# Side chains at a nanobody interface with a DUF7660 protein

The target is a DUF7660 domain-containing protein from Bacteroidota, possibly one domain of a longer chain. Its site is mostly helical and mixes aromatic and aliphatic side chains with acidic residues and asparagines.

Target sequence: MTRKEFIEFIKEFRNDLENNKSEWENQTLENFLEAMERYTEDIQGYYDNFDFKMNADEPSWENFMNILIGSSIYE

Starting nanobody (VHH): EVQLVESGGGVVQPGGSLRLSCAASGFLALYLLISWVRQAPGKGPEWVSSIRGYEDHTLYADSVKGRFTISRDNSKNTLYLQMNSLRPEDTALYYCARDVGVGEDGGDPSGYDHSSQGTLVTVSS

Here is the predicted structure of the unmutated complex.
């Protein structure tokens, strides 16, 4: 995943917050950041469960995207 | 509102084929796993197959590998389950569900945040 692709993802992600806010579990900055902390701790389990062959300890644009997605819905 | 709407069930003879569809609206459906799940009469849910539309990551239960194929058309926000070489034990209510990702495996209903109503597949001689 490139930086350009991540920027395009962020644009779409912002549009989803604007247009479908009620579908986000975590709608405030405080709730989103709290969920981000918990999801970032747990995300290696997601990669292992679904055989993504990814390492959560190695920073990458795809890791950041997956963390952001999880932060919007993680309870 | 996230909506998952399935179609394509019916009655078919053993060895036959069916294609199920699941319309998966919403932006997050592209970036989360969507699973086909089946429930035979008197049994609990059984995970069948999953796909993430972003980069077409696919998974299958051992019981369906080589017979079923999951795919996604992102332009239509629709995923498909092509079921070939059907057997009587494939008879079940089939539904699609959005999987939030950190559960023990793909068969755990506590990991599904939205599910479709289901379509009945009957494989009978």
């Amino acid at each position: 995943m490139t930086r350009k692709e991540f920027i395009e993802f962020i644009k779409e992600f912002r549009n989803d917050l604007e247009n479908n806010k009620s579908e986000w579990e975590n709608q405030t900055l405080e709730n989103f950041l709290e969920a981000m902390e918990r999801y970032t701790e747990d995300i290696q389990g997601y990669y292992d469960n679904f055989d993504f062959k990814m390492n959560a300890d190695e920073p990458s644009w795809e890791n950041f995207m997956n963390i952001l997605i999880g932060s919007s819905i993680y309870e | 509102e996230v909506q998952l709407v399935e179609s394509g069930g019916g009655v078919v003879q053993p060895g036959g084929s069916l294609r199920l569809s699941c319309a998966a609206s919403g932006f997050l459906a592209l970036y989360l796993l969507i699973s086909w799940v089946r429930q035979a009469p008197g049994k609990g849910p059984e995970w069948v197959s999953s796909i993430r539309g972003y980069e077409d990551h696919t998974l299958y239960a051992d019981s369906v590998k080589g017979r079923f194929t999951i795919s996604r058309d992102n332009s239509k926000n629709t995923l498909y389950l092509q079921m070939n070489s059907l057997r009587p034990e494939d008879t079940a209510l089939y539904y699609c569900a959005r999987d939030v990702g950190v559960g023990e495996d793909g068969g755990d209903p506590s990991g599904y945040d939205h599910s479709s109503q289901g379509t009945l597949v009957t494989v009978s001689s």

Residues are numbered sequentially along each chain, without an antibody numbering scheme. All structures and effects on binding are computed predictions, not measurements. Each variant is built on and compared with the template, the best design so far, and substitutions always refer to the binder.

## The CDR loops and the target's aromatic patches

What does Arg52Tyr/His57Asn do? Binder Arg52 forms a salt bridge with target Glu62 and a hydrogen bond with Asn66. Binder His57 bonds to the backbone of target Phe50, and both binder residues rest against target Phe52.

Result: Predicted binding is reduced, and the starting design remains the template. The variant cannot be placed reliably on the target. Lost polar contacts are a plausible cause, but neither substitution can be singled out.

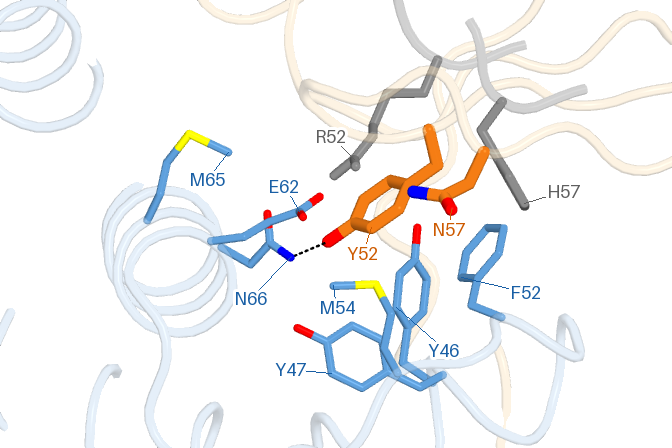
Arg52Tyr/His57Asn near target Phe52, Glu62 and Asn66, with old side chains gray, new ones orange and target residues blue. Throughout, dashed lines are the polar contacts of just the one model drawn; a bond that most other predictions lack is treated as absent in the text.

How does Phe27Lys/Gly101Leu fare? Binder Phe27 lies against target Phe9, Glu12, Phe13 and Asp16, while Gly101 in CDR3 grazes target Tyr46, Asn49 and Phe50.

Result: The pair is predicted to be neutral and is not kept. Lys27 retains only target Glu12, and Leu101 meets Tyr46. Binder Leu28 takes over target Phe9, Phe13 and Asp16, which may offset the missing ring and contacts lost elsewhere.

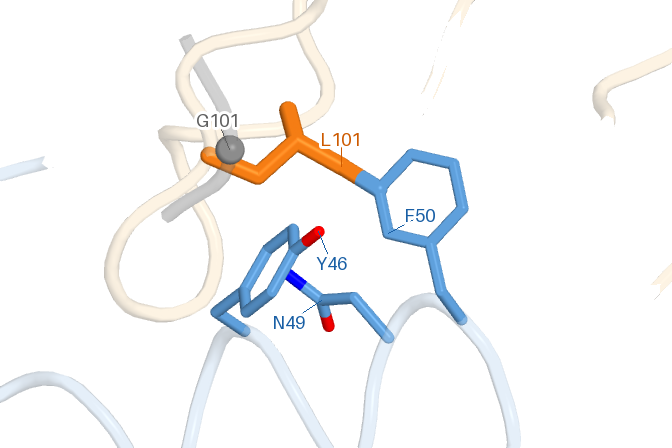
Gly101Leu beside target Tyr46, Asn49 and Phe50.

Does Leu30Arg matter, given that this CDR1 leucine has no steady contact with the target?

Result: Predicted binding is essentially unchanged, and the template stays. Arg30 only brushes target Glu12, apparently without forming a useful charge pair.

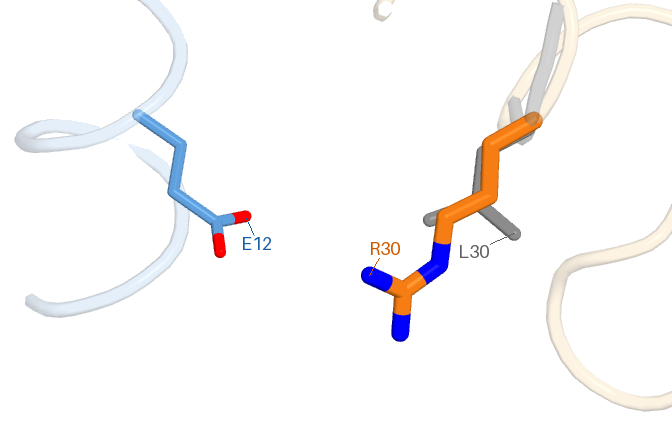
Leu30Arg near target Glu12.

What follows from His57Asn/Val102Pro? Binder His57 contacts target Phe50 and Phe52, and binder Val102 sits among target Tyr39, Tyr46 and Tyr74.

Result: This variant is predicted to be deleterious and is dropped. No dependable arrangement of the complex emerges. Proline may distort CDR3, or the shorter Asn57 may miss the target backbone.

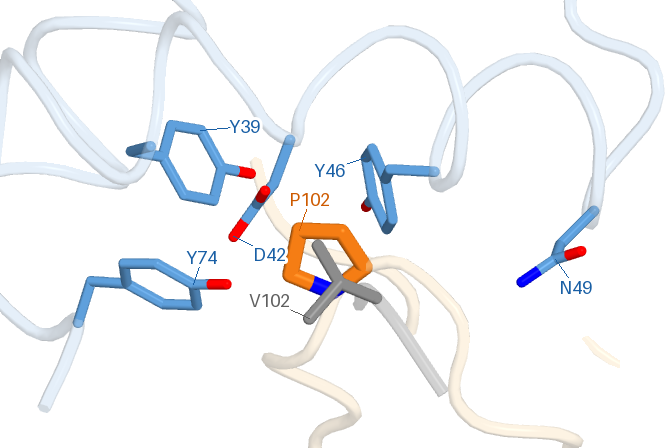
Val102Pro among target Tyr39, Tyr46 and Tyr74.

What about Leu28Ile? Binder Leu28 lightly touches target Phe13, Asp16, Trp24, Ile69, Ser72 and Ile73.

Result: The substitution is predicted to be neutral, so leucine stays. Ile28 grazes only target Phe13 and Asp16, and binder Val2 loses its backbone hydrogen bond to target Glu23. A similar hydrophobic side chain seems to serve about equally well.

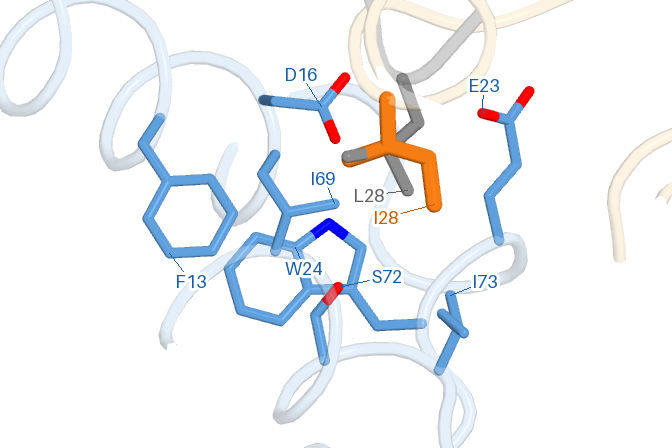
Leu28Ile near target Phe13, Asp16, Trp24 and Ile69.

## CDR3, CDR2 and the surface around target Phe50

How does Gly106Arg affect the design? This CDR3 glycine makes no lasting contact with the target.

Result: Predicted binding is greatly improved, and the variant becomes the template. Arg106 hydrogen-bonds to the backbone of target Asn49 and lies against Asn49 and Phe50. Its long side chain probably spans a gap that glycine leaves open, supplying both packing surface and a hydrogen-bond donor.

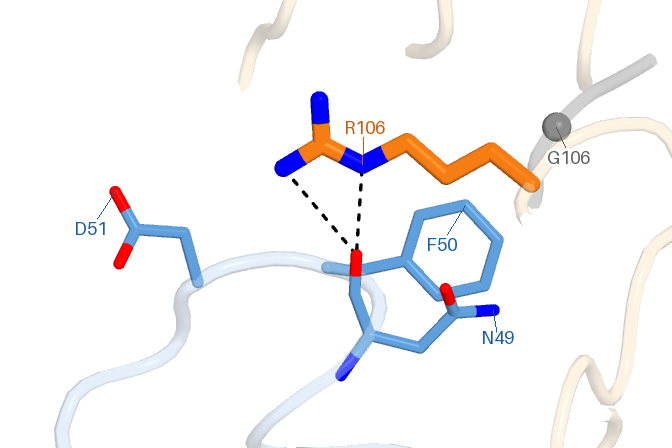
Gly106Arg beside target Asn49, Phe50 and Asp51.

What happens with Leu32Ile/Arg52Ser? Binder Leu32 touches target Ile69, and binder Arg52 engages target Phe52, Glu62 and Asn66.

Result: Predicted binding is reduced, and neither substitution is kept. Ile32 reaches target Ile73 as well as Ile69, but Ser52 retains only Phe52. The missing salt bridge and hydrogen bond likely outweigh the added packing, although the substitutions are not tested separately.

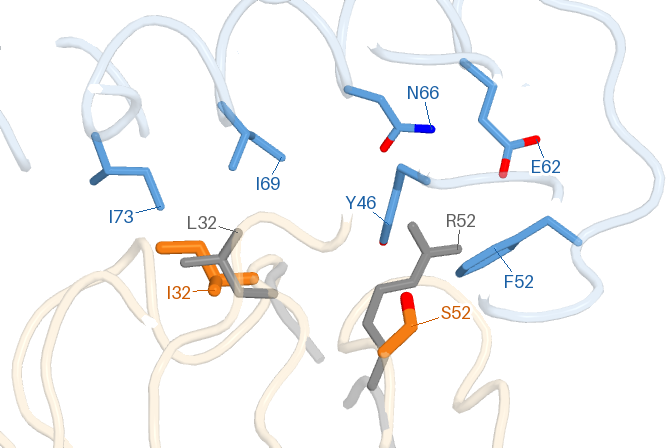
Leu32Ile/Arg52Ser with target Phe52, Glu62, Asn66, Ile69 and Ile73.

What is the effect of Tyr54Asp, in CDR2, where the tyrosine leans on target Met65?

Result: It is predicted to be deleterious, so tyrosine stays. Asp54 has no stable target contact, and binder Val102 loses target Tyr46, though some contacts form elsewhere. A short carboxylate is probably a poor partner for methionine, especially near the acidic target Glu62.

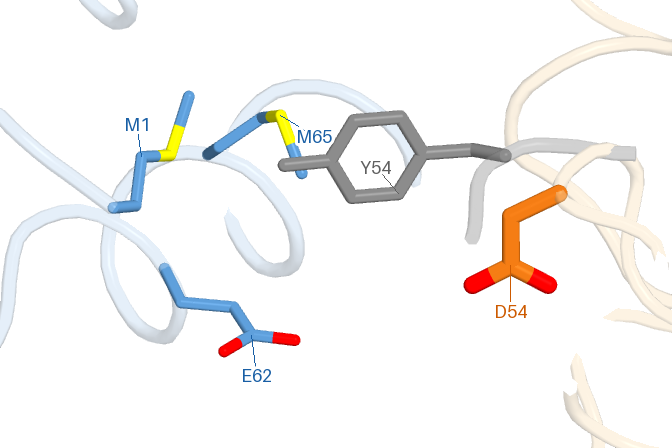
Tyr54Asp near target Met1, Glu62 and Met65.

Does Asp105Tyr make a difference? Binder Asp105 just skims target Asn49.

Result: Predicted binding is about unchanged, and the template stands. Tyr105 also only skims Asn49, suggesting that this position is peripheral. Contacts gained and lost elsewhere may cancel.

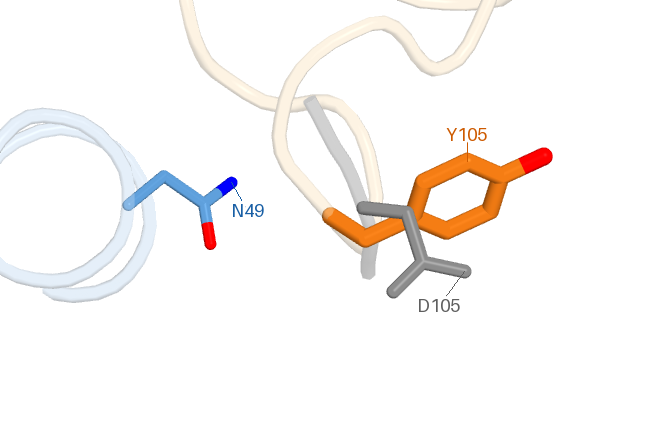
Asp105Tyr beside target Asn49.

How does Leu33Val/Val100Asn compare with the template? Binder Leu33 nestles against target Tyr46, Phe50 and Phe52, while binder Val100 touches target Ile73.

Result: The pair is predicted to be beneficial and is carried forward. Val33 keeps the same aromatic partners. Asn100 makes a backbone hydrogen bond to target Tyr39 and rests on Tyr74, while binder Ser50 and Leu59 pick up target Phe50 and Asp51, respectively. The loops may settle more closely, through either substitution or both.

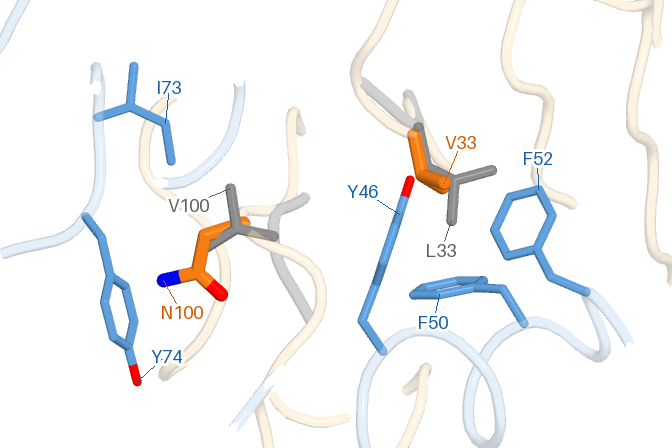
Leu33Val/Val100Asn with target Tyr46, Phe50, Phe52, Ile73 and Tyr74.

## CDR1 and the helical face around target Phe9

What does Tyr31Asn/Leu59His do? Binder Tyr31 fits against target Phe9, Met65 and Ile69, and binder Leu59 against target Phe50 and Asp51.

Result: Predicted binding is sharply reduced, and the variant is discarded. Its placement is too uncertain to assign contacts. Both substitutions put more polar groups against largely nonpolar surfaces, which may explain the loss.

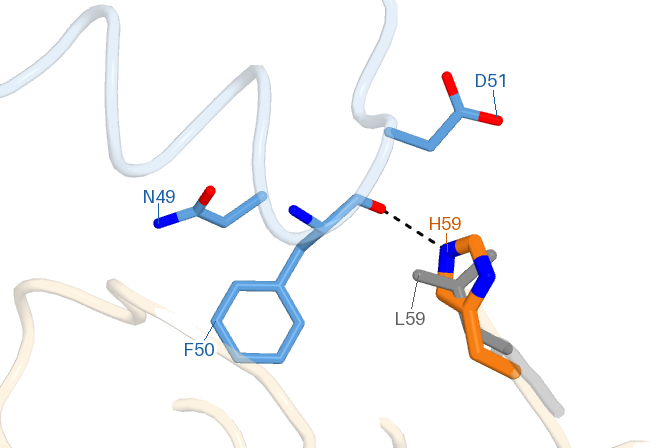
Leu59His near target Asn49, Phe50 and Asp51.

How does Leu28Asn fare? In this template, binder Leu28 makes only glancing contacts, including those with target Phe13, Trp24, Ile69 and Ile73.

Result: The substitution is predicted to be strongly deleterious, so leucine remains. Asn28 merely grazes target Glu12, and binder Glu1, Asn100 and Val102 all lose contacts. Since isoleucine is tolerated in the starting design, hydrophobic character here seems to help seat the binder, even without tight packing.

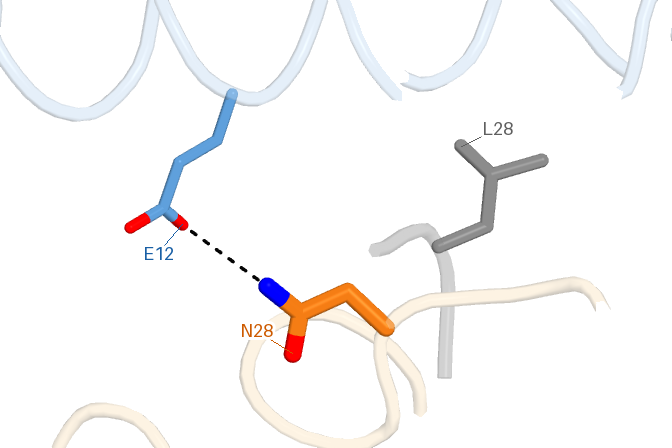
Leu28Asn near target Glu12, with the old binder superimposed on the new pose.

What comes of Tyr31Lys/Gly101Leu? Binder Tyr31 covers target Phe9, Met65 and Ile69, and binder Gly101 now has a backbone hydrogen bond to target Asn49.

Result: Predicted binding is greatly reduced, and the template is retained. The binder finds no convincing position. A charge on the hydrophobic patch is the likelier cause, since Gly101Leu appears in an earlier neutral pair, but that comparison involves a different template.

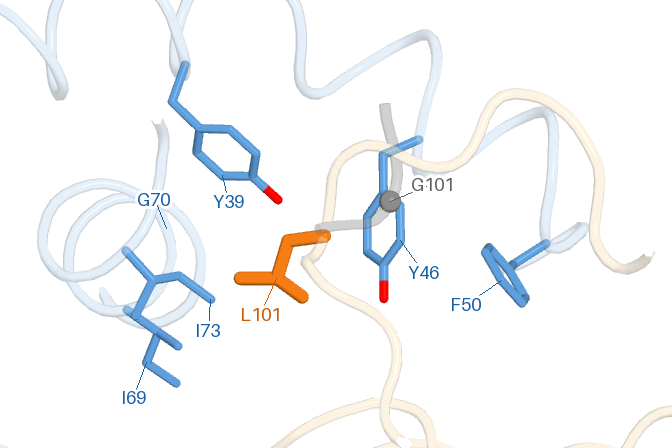
Gly101Leu among target Tyr39, Tyr46, Phe50 and Ile73.

What is the effect of Phe27Trp/Glu55Asp? Binder Phe27 contacts target Phe9, Glu12, Phe13 and Asp16, while binder Glu55 lies near the like-charged target Glu62.

Result: Predicted binding is improved, and both substitutions enter the template. Trp27 keeps the old partners, reaches target Ile69 and hydrogen-bonds to Glu12. Asp55 remains near target Glu62, and binder Arg52 gains a hydrogen bond to target Tyr46. The larger ring with its NH donor plausibly suits this mixed surface, though Asp55 may also contribute.

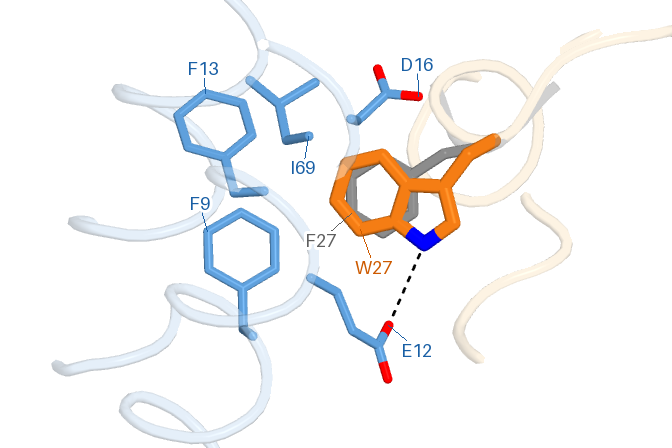
Phe27Trp against target Phe9, Glu12, Phe13, Asp16 and Ile69.

## From target Phe50 to the Met65 helix

What happens with Ser35Lys, where the binder's serine makes only faint contact with target Phe50?

Result: Lysine is predicted to be deleterious and is not adopted. Its contact with Phe50 is still faint, while binder Arg52 loses its bond to target Tyr46 and binder Asn100 loses target Tyr39 and Tyr74. The long, charged chain may disturb its neighbors.

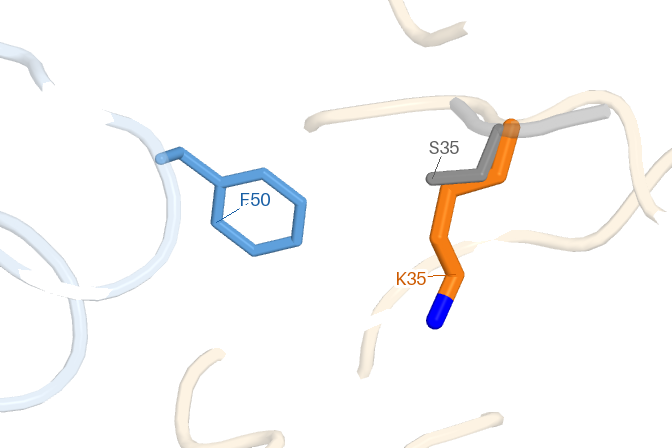
Ser35Lys beside target Phe50.

How does Val33Pro/Arg52Phe compare? Binder Val33 touches target Tyr46, Phe50 and Phe52. Binder Arg52 bonds to target Tyr46 and Asn66, pairs with Glu62 and lies against Phe52.

Result: Predicted binding is much reduced, and the template holds. Pro33 loses target Phe52. The binder's new phenylalanine meets target Phe50 and Phe52 but makes none of arginine's polar bonds. Aromatic packing probably cannot replace that network, and proline may add backbone strain.

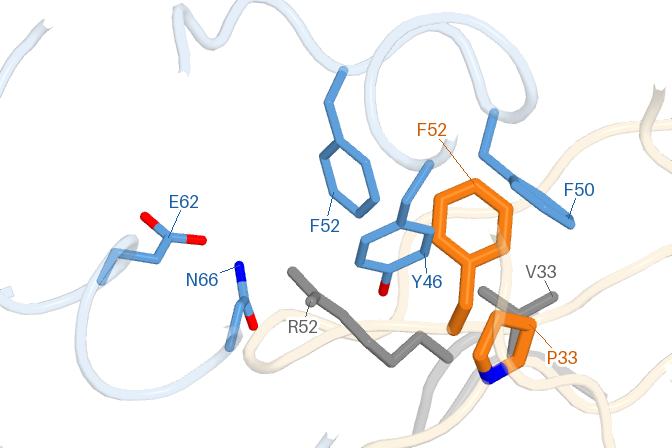
Val33Pro/Arg52Phe with target Tyr46, Phe50, Phe52, Glu62 and Asn66.

What about Tyr31Leu/Gly101Arg? Binder Tyr31 rests on target Phe9, Met65 and Ile69, and the backbone of binder Gly101 bonds to target Asn49.

Result: The pair is predicted to be strongly deleterious and is set aside. Arg101 preserves the backbone bond, but Leu31 loses target Met65 and binder Trp27 loses target Ile69. Leucine may underfill the patch, arginine may crowd CDR3, or both.

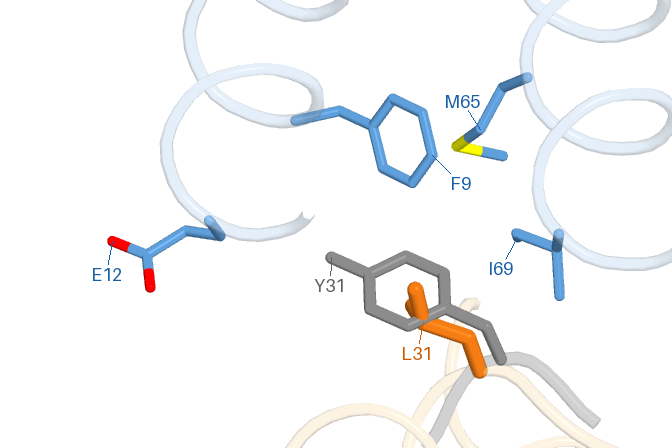
Tyr31Leu near target Phe9, Glu12, Met65 and Ile69.

What does Tyr31Phe/Arg52Lys do? Binder Tyr31 contacts target Phe9, Met65 and Ile69, while binder Arg52 engages target Tyr46, Phe52, Glu62 and Asn66.

Result: Predicted binding is greatly reduced, and neither substitution is kept. Phe31 has the same partners as tyrosine, and Lys52 retains the hydrogen bonds and packing. However, the salt bridge to target Glu62 disappears, as does binder Trp27's contact with target Ile69. Arginine's broad guanidinium group may be needed to reach all its partners at once, though the missing tyrosine hydroxyl could also matter.

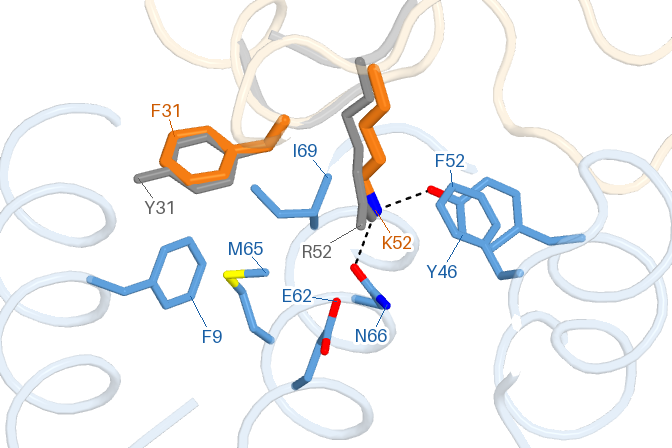
Tyr31Phe/Arg52Lys with target Phe9, Tyr46, Glu62, Met65, Asn66 and Ile69.

## The whole interface

The best design carries Phe27Trp/Leu33Val/Glu55Asp/Val100Asn/Gly106Arg. Its predicted binding is greatly improved over the start, and its interface is modelled with confidence.

Final sequence: EVQLVESGGGVVQPGGSLRLSCAASGWLALYLVISWVRQAPGKGPEWVSSIRGYDDHTLYADSVKGRFTISRDNSKNTLYLQMNSLRPEDTALYYCARDNGVGEDRGDPSGYDHSSQGTLVTVSS

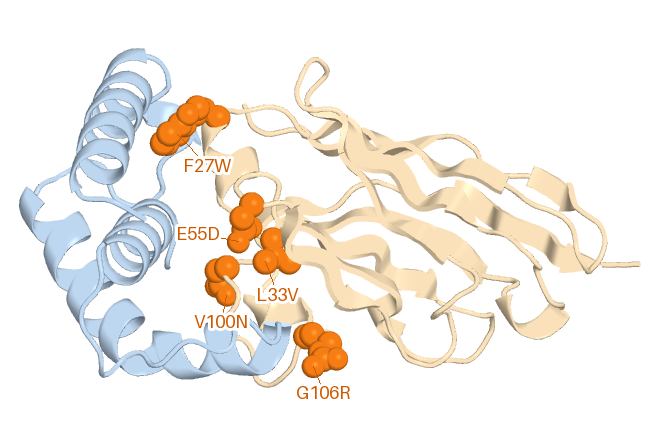
The final complex, with the target pale blue, the binder pale orange and side chains that differ from the start as orange spheres.

On the helical face, the predictions favor large, mostly nonpolar binder side chains: tryptophan at 27, leucine or isoleucine at 28, and tyrosines at 31 and 54 against target Met65. Every variant replacing Tyr31 or Arg52 has reduced predicted binding, although each also carries a second substitution. Arginine at 52 appears well suited to linking target Tyr46, Glu62 and Asn66.

Around target Phe50, the predictions favor aliphatic residues at binder positions 33 and 59 and a small one at 35. In CDR3, Arg106 gives the clearest individual gain, reaching the backbone of target Asn49. Binder Asn100, favored together with Val33, joins Val102 against the target's tyrosines.

The predictions argue against a small polar residue at binder position 28, an acid at 54 and lysine at 35. With less certainty, they also disfavor proline at 33 or 102 and even conservative replacements of Tyr31 and Arg52.